The target is an HTH arsR-type domain-containing protein from bacteria.

Target sequence: MKERDFKKLTNLFKALADENRLTMLSYICQCQTKGSRANVGSLASCCDIDFSVVSRHLSKLKSAGVLRAQKEGKEVFYNLEGKEIAKQLRALADFIEKANCC

Starting nanobody, numbered sequentially like the target: EVQLVESGGGVVQPGGSLRLSCAASGSIFSISNMAWYRQAPGKQRELVALITKGGRINSADSVKGRFTISRVNAKDTVYLQMNSLRPEDTALYYCYMIVFIGIIFYDYWGQGTLVTVSS

Modelled complex:
Amino acid sequence: MKERDFKKLTNLFKALADENRLTMLSYICQCQTKGSRANVGSLASCCDIDFSVVSRHLSKLKSAGVLRAQKEGKEVFYNLEGKEIAKQLRALADFIEKANCC
Amino acid sequence: EVQLVESGGGVVQPGGSLRLSCAASGSIFSISNMAWYRQAPGKQRELVALITKGGRINSADSVKGRFTISRVNAKDTVYLQMNSLRPEDTALYYCYMIVFIGIIFYDYWGQGTLVTVSS
Repeated sequence: MKERDFKKLTNLFKALADENRLTMLSYICQCQTKGSRANVGSLASCCDIDFSVVSRHLSKLKSAGVLRAQKEGKEVFYNLEGKEIAKQLRALADFIEKANCC
Repeated sequence: EVQLVESGGGVVQPGGSLRLSCAASGSIFSISNMAWYRQAPGKQRELVALITKGGRINSADSVKGRFTISRVNAKDTVYLQMNSLRPEDTALYYCYMIVFIGIIFYDYWGQGTLVTVSS
């Protein structure tokens, strides 16, 4: 793994190091499985937090490349960048297994 | 199985009031987040108001100051008090419940209750 790969992983872990953001991730994953889509309104139903706090969490996940936003009319919908996230996590897991660290 | 039964919909003149109720079956109401959604003909379903298991309230800007969501855990019931009703509030109103069990969550929808605001 290269130095830029560790920087990407650090940003990913910082974005995911929050129980509410992991809860939102789980909700978005289930929406995608069901063929439905998540917006800020529906995501507000996921967590015991203010609507403004939901928006801030979504911004953090988007900035880290965890989510992609798609505007359709007046609504913004969120999709998980699941393939890219999984690729980064698998690369770290493979590195650890092969390197026999510690 | 969780069932959500809405009531209190009807026809009302502009400026009038209605109170919607949603009774939940099952034993999970107190640990669930509850919401009201609405869908007008030809429009997408939209969040109206949400009340969390901890009592935190979020409302759509279009209804702030007019609609009040509340819950009574002892009755397994969530309410929507709708005041100063306008024709644009005409919609089918749905009760919604969401609950987390670990990292997995489940959601449930009611059948809806119709609210018509007409002169």

All structures and binding effects described here are computed predictions, not experimental measurements.

The first variant changes G to S at position 54, in CDR2, and I to W at position 104, in CDR3. Of the two, the starting template and this variant, neither is predicted to bind better. S54 adds a hydrogen bond to target D48, and W104 rests against target Q30, which the isoleucine only grazes. However, binder F105 loses its backbone hydrogen bond to that glutamine, which may cancel the gains. The template stays.

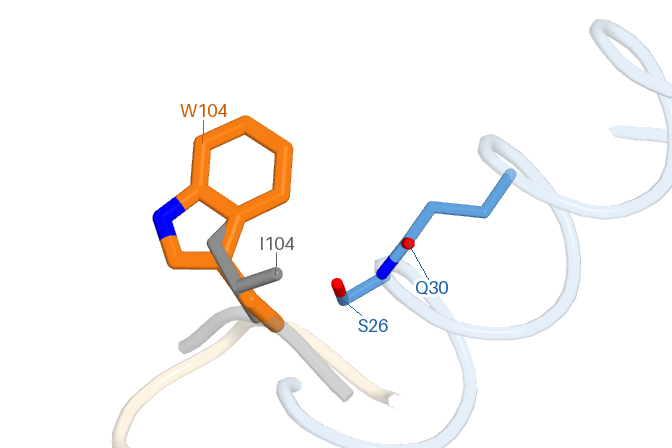
I to W at position 104 beside target S26 and Q30, with the old side chain gray, the new one orange and target residues blue. Each close-up shows one of several predicted models, with close polar atoms joined by dashes; the discussion ignores those that don't recur across predictions.

Once I to A at position 98 and F to P at position 100 are introduced into CDR3, the nanobody is predicted to bind more weakly. In the template, I98 lies at the fringe of target Y27 and S45, and F100 packs against target C46. The variant cannot be placed reliably on the target, so its contacts are unknown. Lost nonpolar bulk and a backbone constrained by proline are both plausible causes.

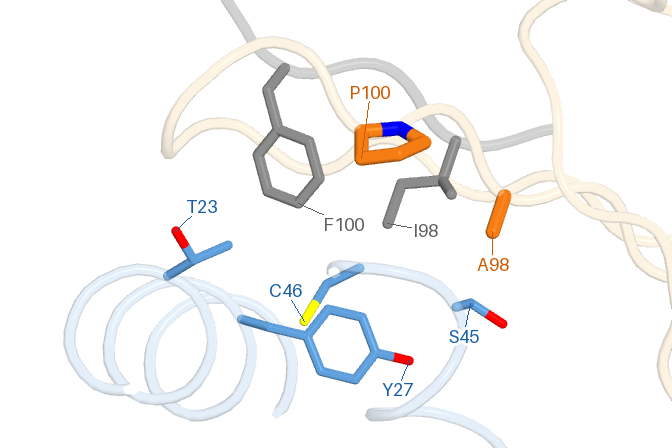
F to P at position 100 and I to A at position 98, with target T23, Y27, S45 and C46.

Against the template, a variant with T to Y at position 52 and F to L at position 105 loses on predicted affinity. Binder T52 hydrogen-bonds to target D48, while F105 lies against target Y27 and Q30. No trustworthy complex emerges for the variant. Tyrosine may be too bulky at the first site, or leucine a poor substitute for a flat ring at the second.

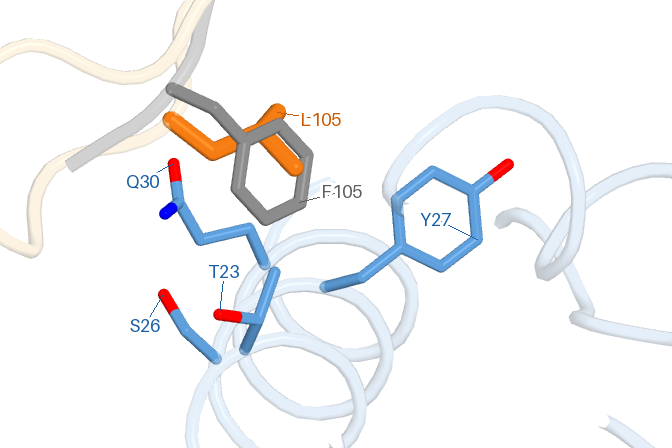
F to L at position 105, with target T23, S26, Y27 and Q30.

Between the template and a variant with T to I at position 52 and R to Y at position 56, the better predicted binder is the template. These CDR2 mutations remove both the hydroxyl and the positive charge that engage target D48. The binding geometry becomes uncertain, but leaving that carboxylate without either partner is a reasonable explanation.

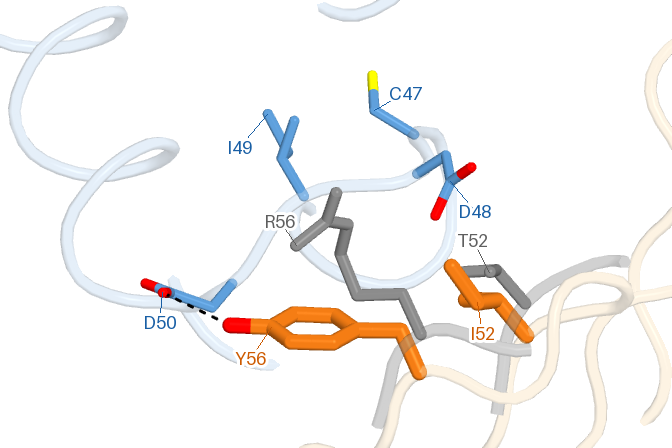
R to Y at position 56 and T to I at position 52, with target C47, D48, I49 and D50.

With G to R at position 54 and I to P at position 98, the nanobody becomes a much weaker binder in the model. Neither original residue makes more than a glancing contact, and the variant has no dependable placement. The cause may lie within the binder, since glycine allows unusual backbone angles and proline removes a backbone hydrogen-bond donor.

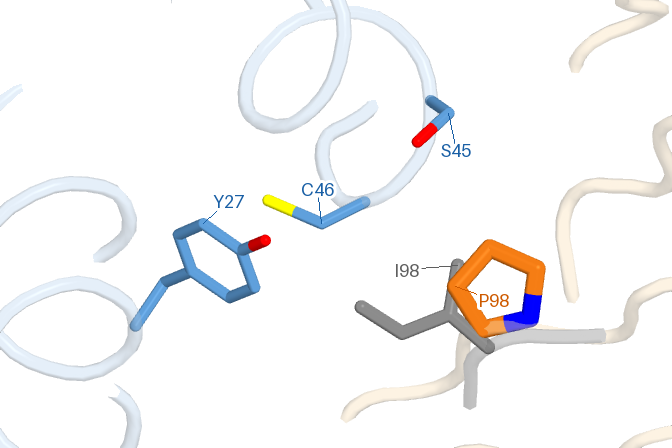
I to P at position 98, with target Y27, S45 and C46.

Set against the template, a variant with T to M at position 52 and F to W at position 100 wins on predicted affinity. M52 gives up the hydrogen bond to target D48 but lies along both that residue and target C47. W100 keeps the contact with target C46 and extends to T23 and Y27, as suits a broader ring on a helical surface. Binder Q44, in the framework, also meets target F77. Either mutation could supply the gain, and both enter the template.

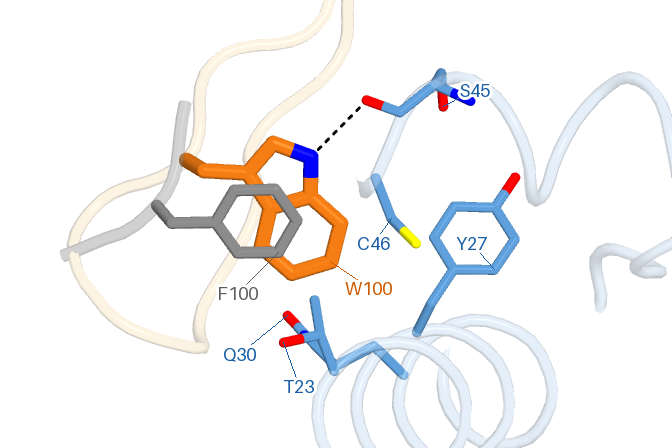
F to W at position 100, with target T23, Y27, Q30, S45 and C46.

The next variant repeats G to S at position 54 and I to W at position 104. Of the two, the new template and this variant, the variant is predicted to bind better. S54 again hydrogen-bonds to target D48, and W104 takes over the isoleucine's packing against target Q30. Binder F105 now keeps its backbone bond and reaches target C31, although binder Q44 leaves target F77. The serine may matter more now that position 52 offers no hydroxyl, a reminder that mutations depend on their background. Both are carried forward.

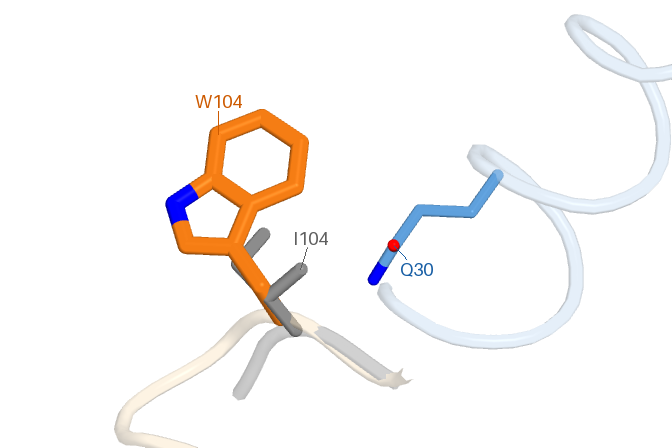
I to W at position 104, with target Q30.

After N to Q at position 33, in CDR1, and F to Y at position 105, predicted binding becomes much weaker. The longer Q33 moves its hydrogen bond from the backbone of target S45 to that of C46. Y105 trades target C31 for K34, where it adds a backbone bond. Farther off, binder R56 loses its salt bridge to target D50, and binder N58 its bond to the backbone of target I49. Despite some new contacts, these modest enlargements seem to unsettle CDR2.

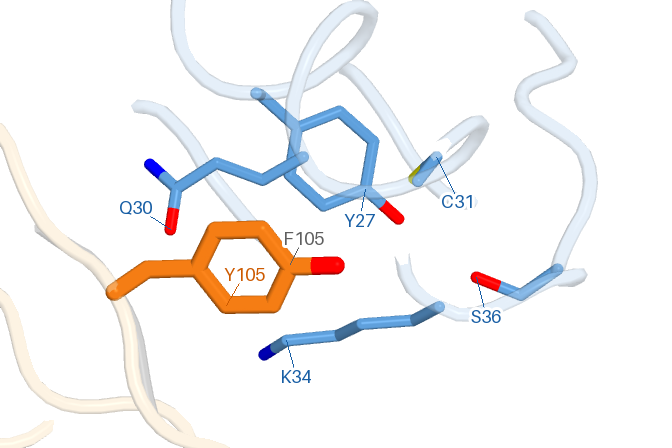
F to Y at position 105, with target Y27, Q30, C31, K34 and S36.

Against the template, a variant with S to F at position 59 and W to H at position 100 loses heavily on predicted affinity. Binder position 59 only brushes target F51 with either side chain. The smaller, more polar H100 abandons target T23 and Y27 and scarcely reaches C46. Binder F105 picks up target T23 and C46, but binder N58 loses its bonds to the backbone of target I49 and F51. Losing the tryptophan's broad surface probably contributes.

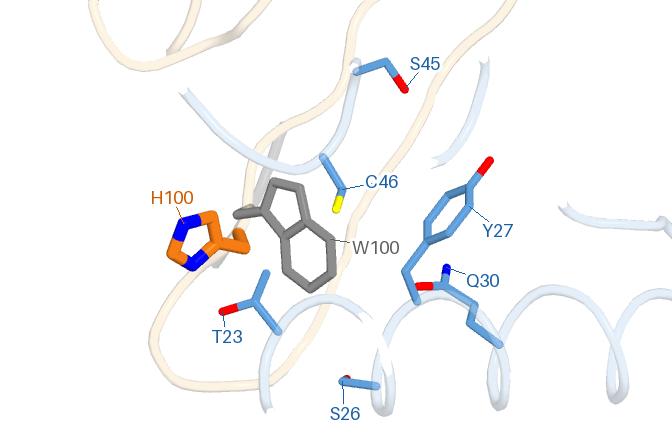
W to H at position 100, with target T23, S26, Y27, Q30, S45 and C46.

Of the template and a variant with S to Y at position 54 and R to Y at position 56, the template is by far the better predicted binder. Y54 loses the serine's hydrogen bond to target D48. Y56 still lies along target D48, I49 and D50 and hydrogen-bonds to D50, but it cannot replace the arginine's salt bridges to both aspartates. This acidic loop appears to prefer a positive charge to a neutral ring.

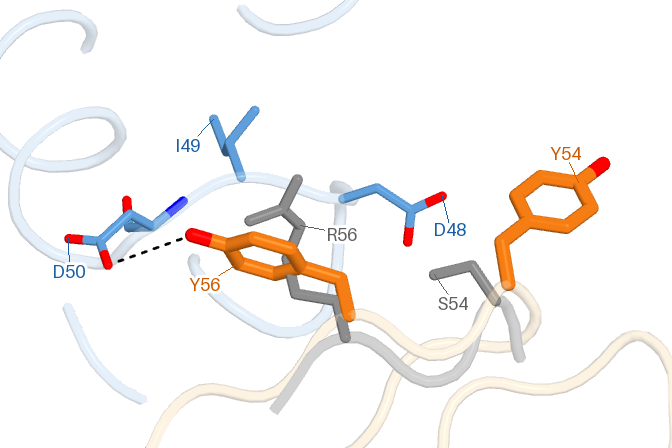
R to Y at position 56 and S to Y at position 54, with target D48, I49 and D50.

Once L to R at position 50, in CDR2, and I to L at position 103, in CDR3, are introduced, the nanobody is expected to bind more weakly. Leucine at 50 packs against target A44 and S45, whereas arginine hydrogen-bonds to the backbone of target A44, C47 and I49 and touches F51. L103 preserves the backbone bonds to target S26 and Q30. The arginine's new bonds may not repay the cost of burying a charge, and binder L47 also loses contact with target G41.

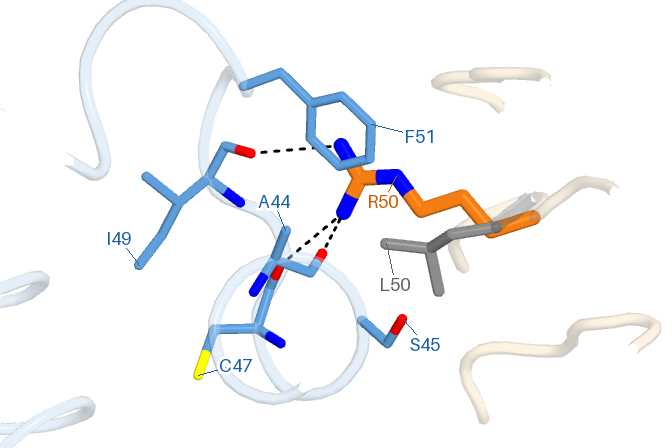
L to R at position 50, with target A44, S45, C47, I49 and F51.

Compared with the template, a variant with L to M at position 50 and D to Y at position 107 loses badly on predicted affinity. M50 keeps the leucine's contacts and adds target F51, but binder N58 loses its backbone bond to that residue. In CDR3, Y107 merely leans on target K34, where the aspartate forms a salt bridge. Both crowding in CDR2 and the missing charge pair could contribute.

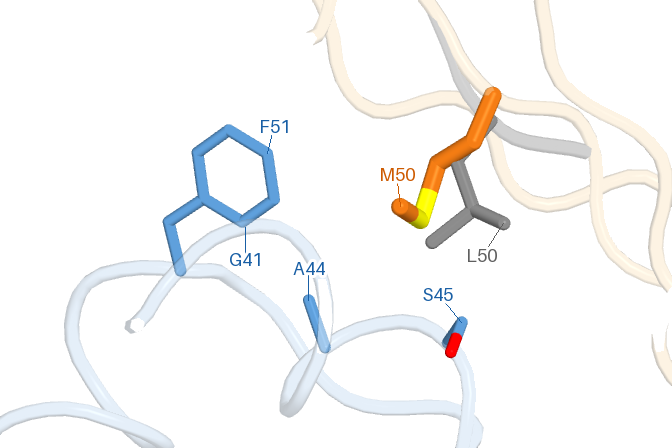
L to M at position 50, with target G41, A44, S45 and F51.

Between the template and a variant with L to T at position 50 and W to Q at position 104, the template is predicted to bind better. T50 retains target S45 but no longer reaches A44. Q104 makes only slight contact with target Q30, and binder F105 slips off target C31. The tryptophan may help to hold its neighbor in place, though its effect cannot be separated from the threonine's.

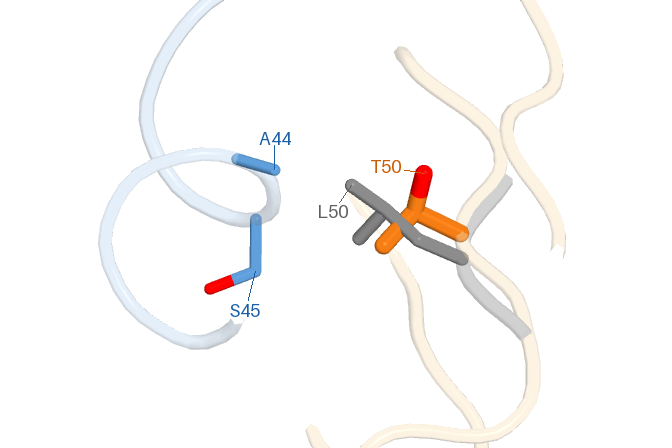
L to T at position 50, with target A44 and S45.

With L to A at position 50 and I to V at position 103, the nanobody becomes a much tighter binder in the model. A50, like the threonine, touches only target S45, and V103 keeps the backbone bonds to target S26 and Q30. Framework residue Y37 of the binder now packs against and hydrogen-bonds to target S45, while binder N33 shifts its bond to the backbone of target C46. Smaller side chains may let the surfaces settle together. Yet the same Y37 and N33 bonds appear with arginine at 50, so they alone do not explain the gain. Both mutations join the template.

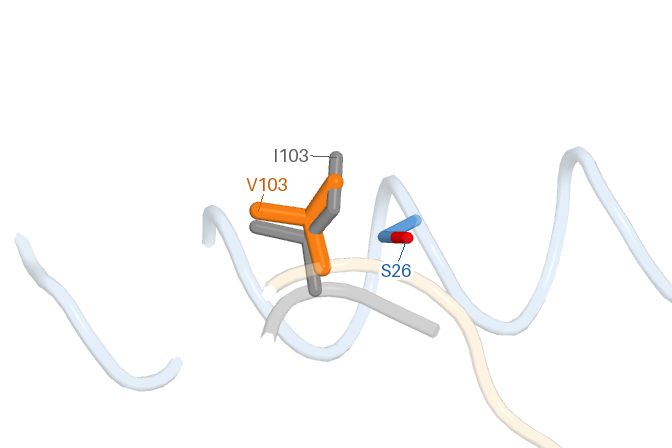
I to V at position 103, with target S26.

Against this template, a variant with Y to F at position 96 and Y to F at position 106 ties on predicted affinity. F96 packs a little more closely against target S45, F106 remains at the edge of target K34, and binder F105 gains a backbone bond to that lysine. Neither CDR3 hydroxyl appears important, and the template is unchanged.

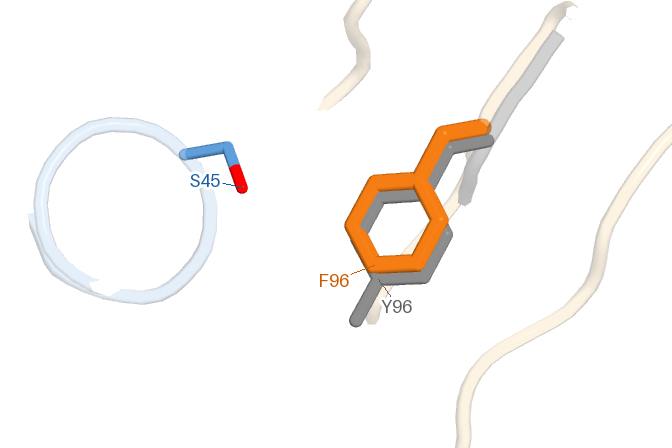
Y to F at position 96, with target S45.

Of the template and a variant with N to D at position 58 and Y to S at position 96, the template is predicted to bind far better. In CDR2, N58 hydrogen-bonds to the backbone of target A44, I49 and F51. D58 keeps only the F51 bond and brings a negative charge close to target D50, which also loses its salt bridge with binder R56. S96 gives up a marginal contact with target S45. Repulsion and the loss of a hydrogen-bond donor are likely causes, although removing the ring at 96 may also matter.

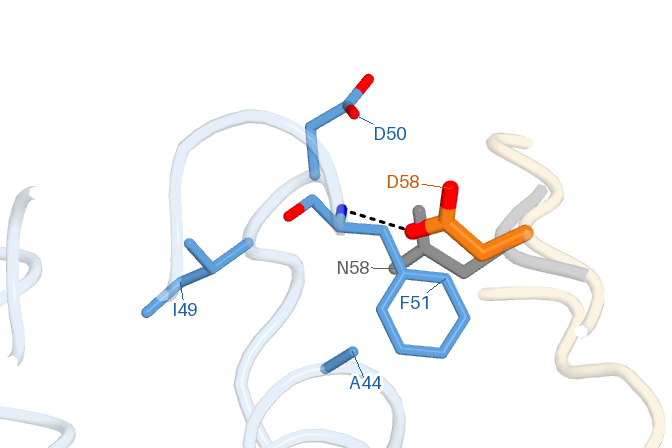
N to D at position 58, with target A44, I49, D50 and F51.

The best design overall carries A50, M52, S54, W100, V103 and W104. It is predicted to bind far better than the starting nanobody, and its interface is modelled with confidence.

Final sequence: EVQLVESGGGVVQPGGSLRLSCAASGSIFSISNMAWYRQAPGKQRELVAAIMKSGRINSADSVKGRFTISRVNAKDTVYLQMNSLRPEDTALYYCYMIVWIGVWFYDYWGQGTLVTVSS

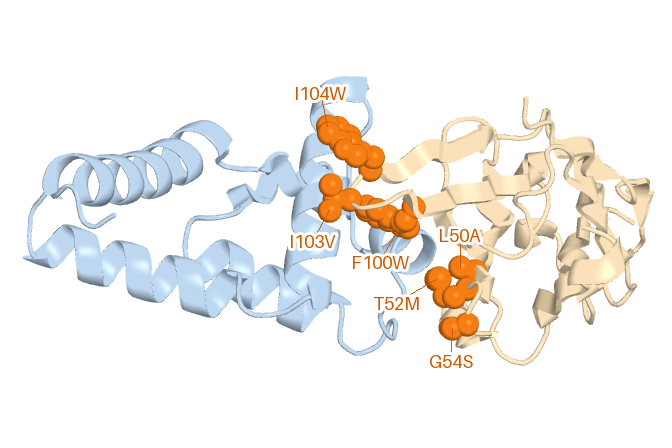
The final complex, with the target pale blue, the binder pale orange and side chains that differ from the start shown as orange spheres.

The predictions favor a binder that covers the target's helical face with aromatic rings and meets its acidic loop with hydrogen-bond donors and a positive charge. Because the mutations come in pairs, each single-position preference is an inference.

On the helical face, binder W100 and F105 together span target T23, S26, Y27, Q30 and C31, with W104 resting on Q30. The binder backbone at 103 and 105 supplies hydrogen bonds, and binder D107 pairs with target K34. At the loop, binder R56 bridges target D48 and D50, S54 bonds to D48, M52 lies along C47, and the neutral amide of N58 holds the target backbone. Between these regions, the predictions favor a small, nonpolar alanine at binder position 50, together with valine at 103, while binder Y37 and N33 engage target S45 and C46.

They disfavor proline at binder positions 98 and 100, smaller or more polar replacements for the rings at 100, 104 and 105, bulky residues at 54, and long side chains at 50. They also weigh against removing the charges at 56 and 107 or placing an acid next to target D50.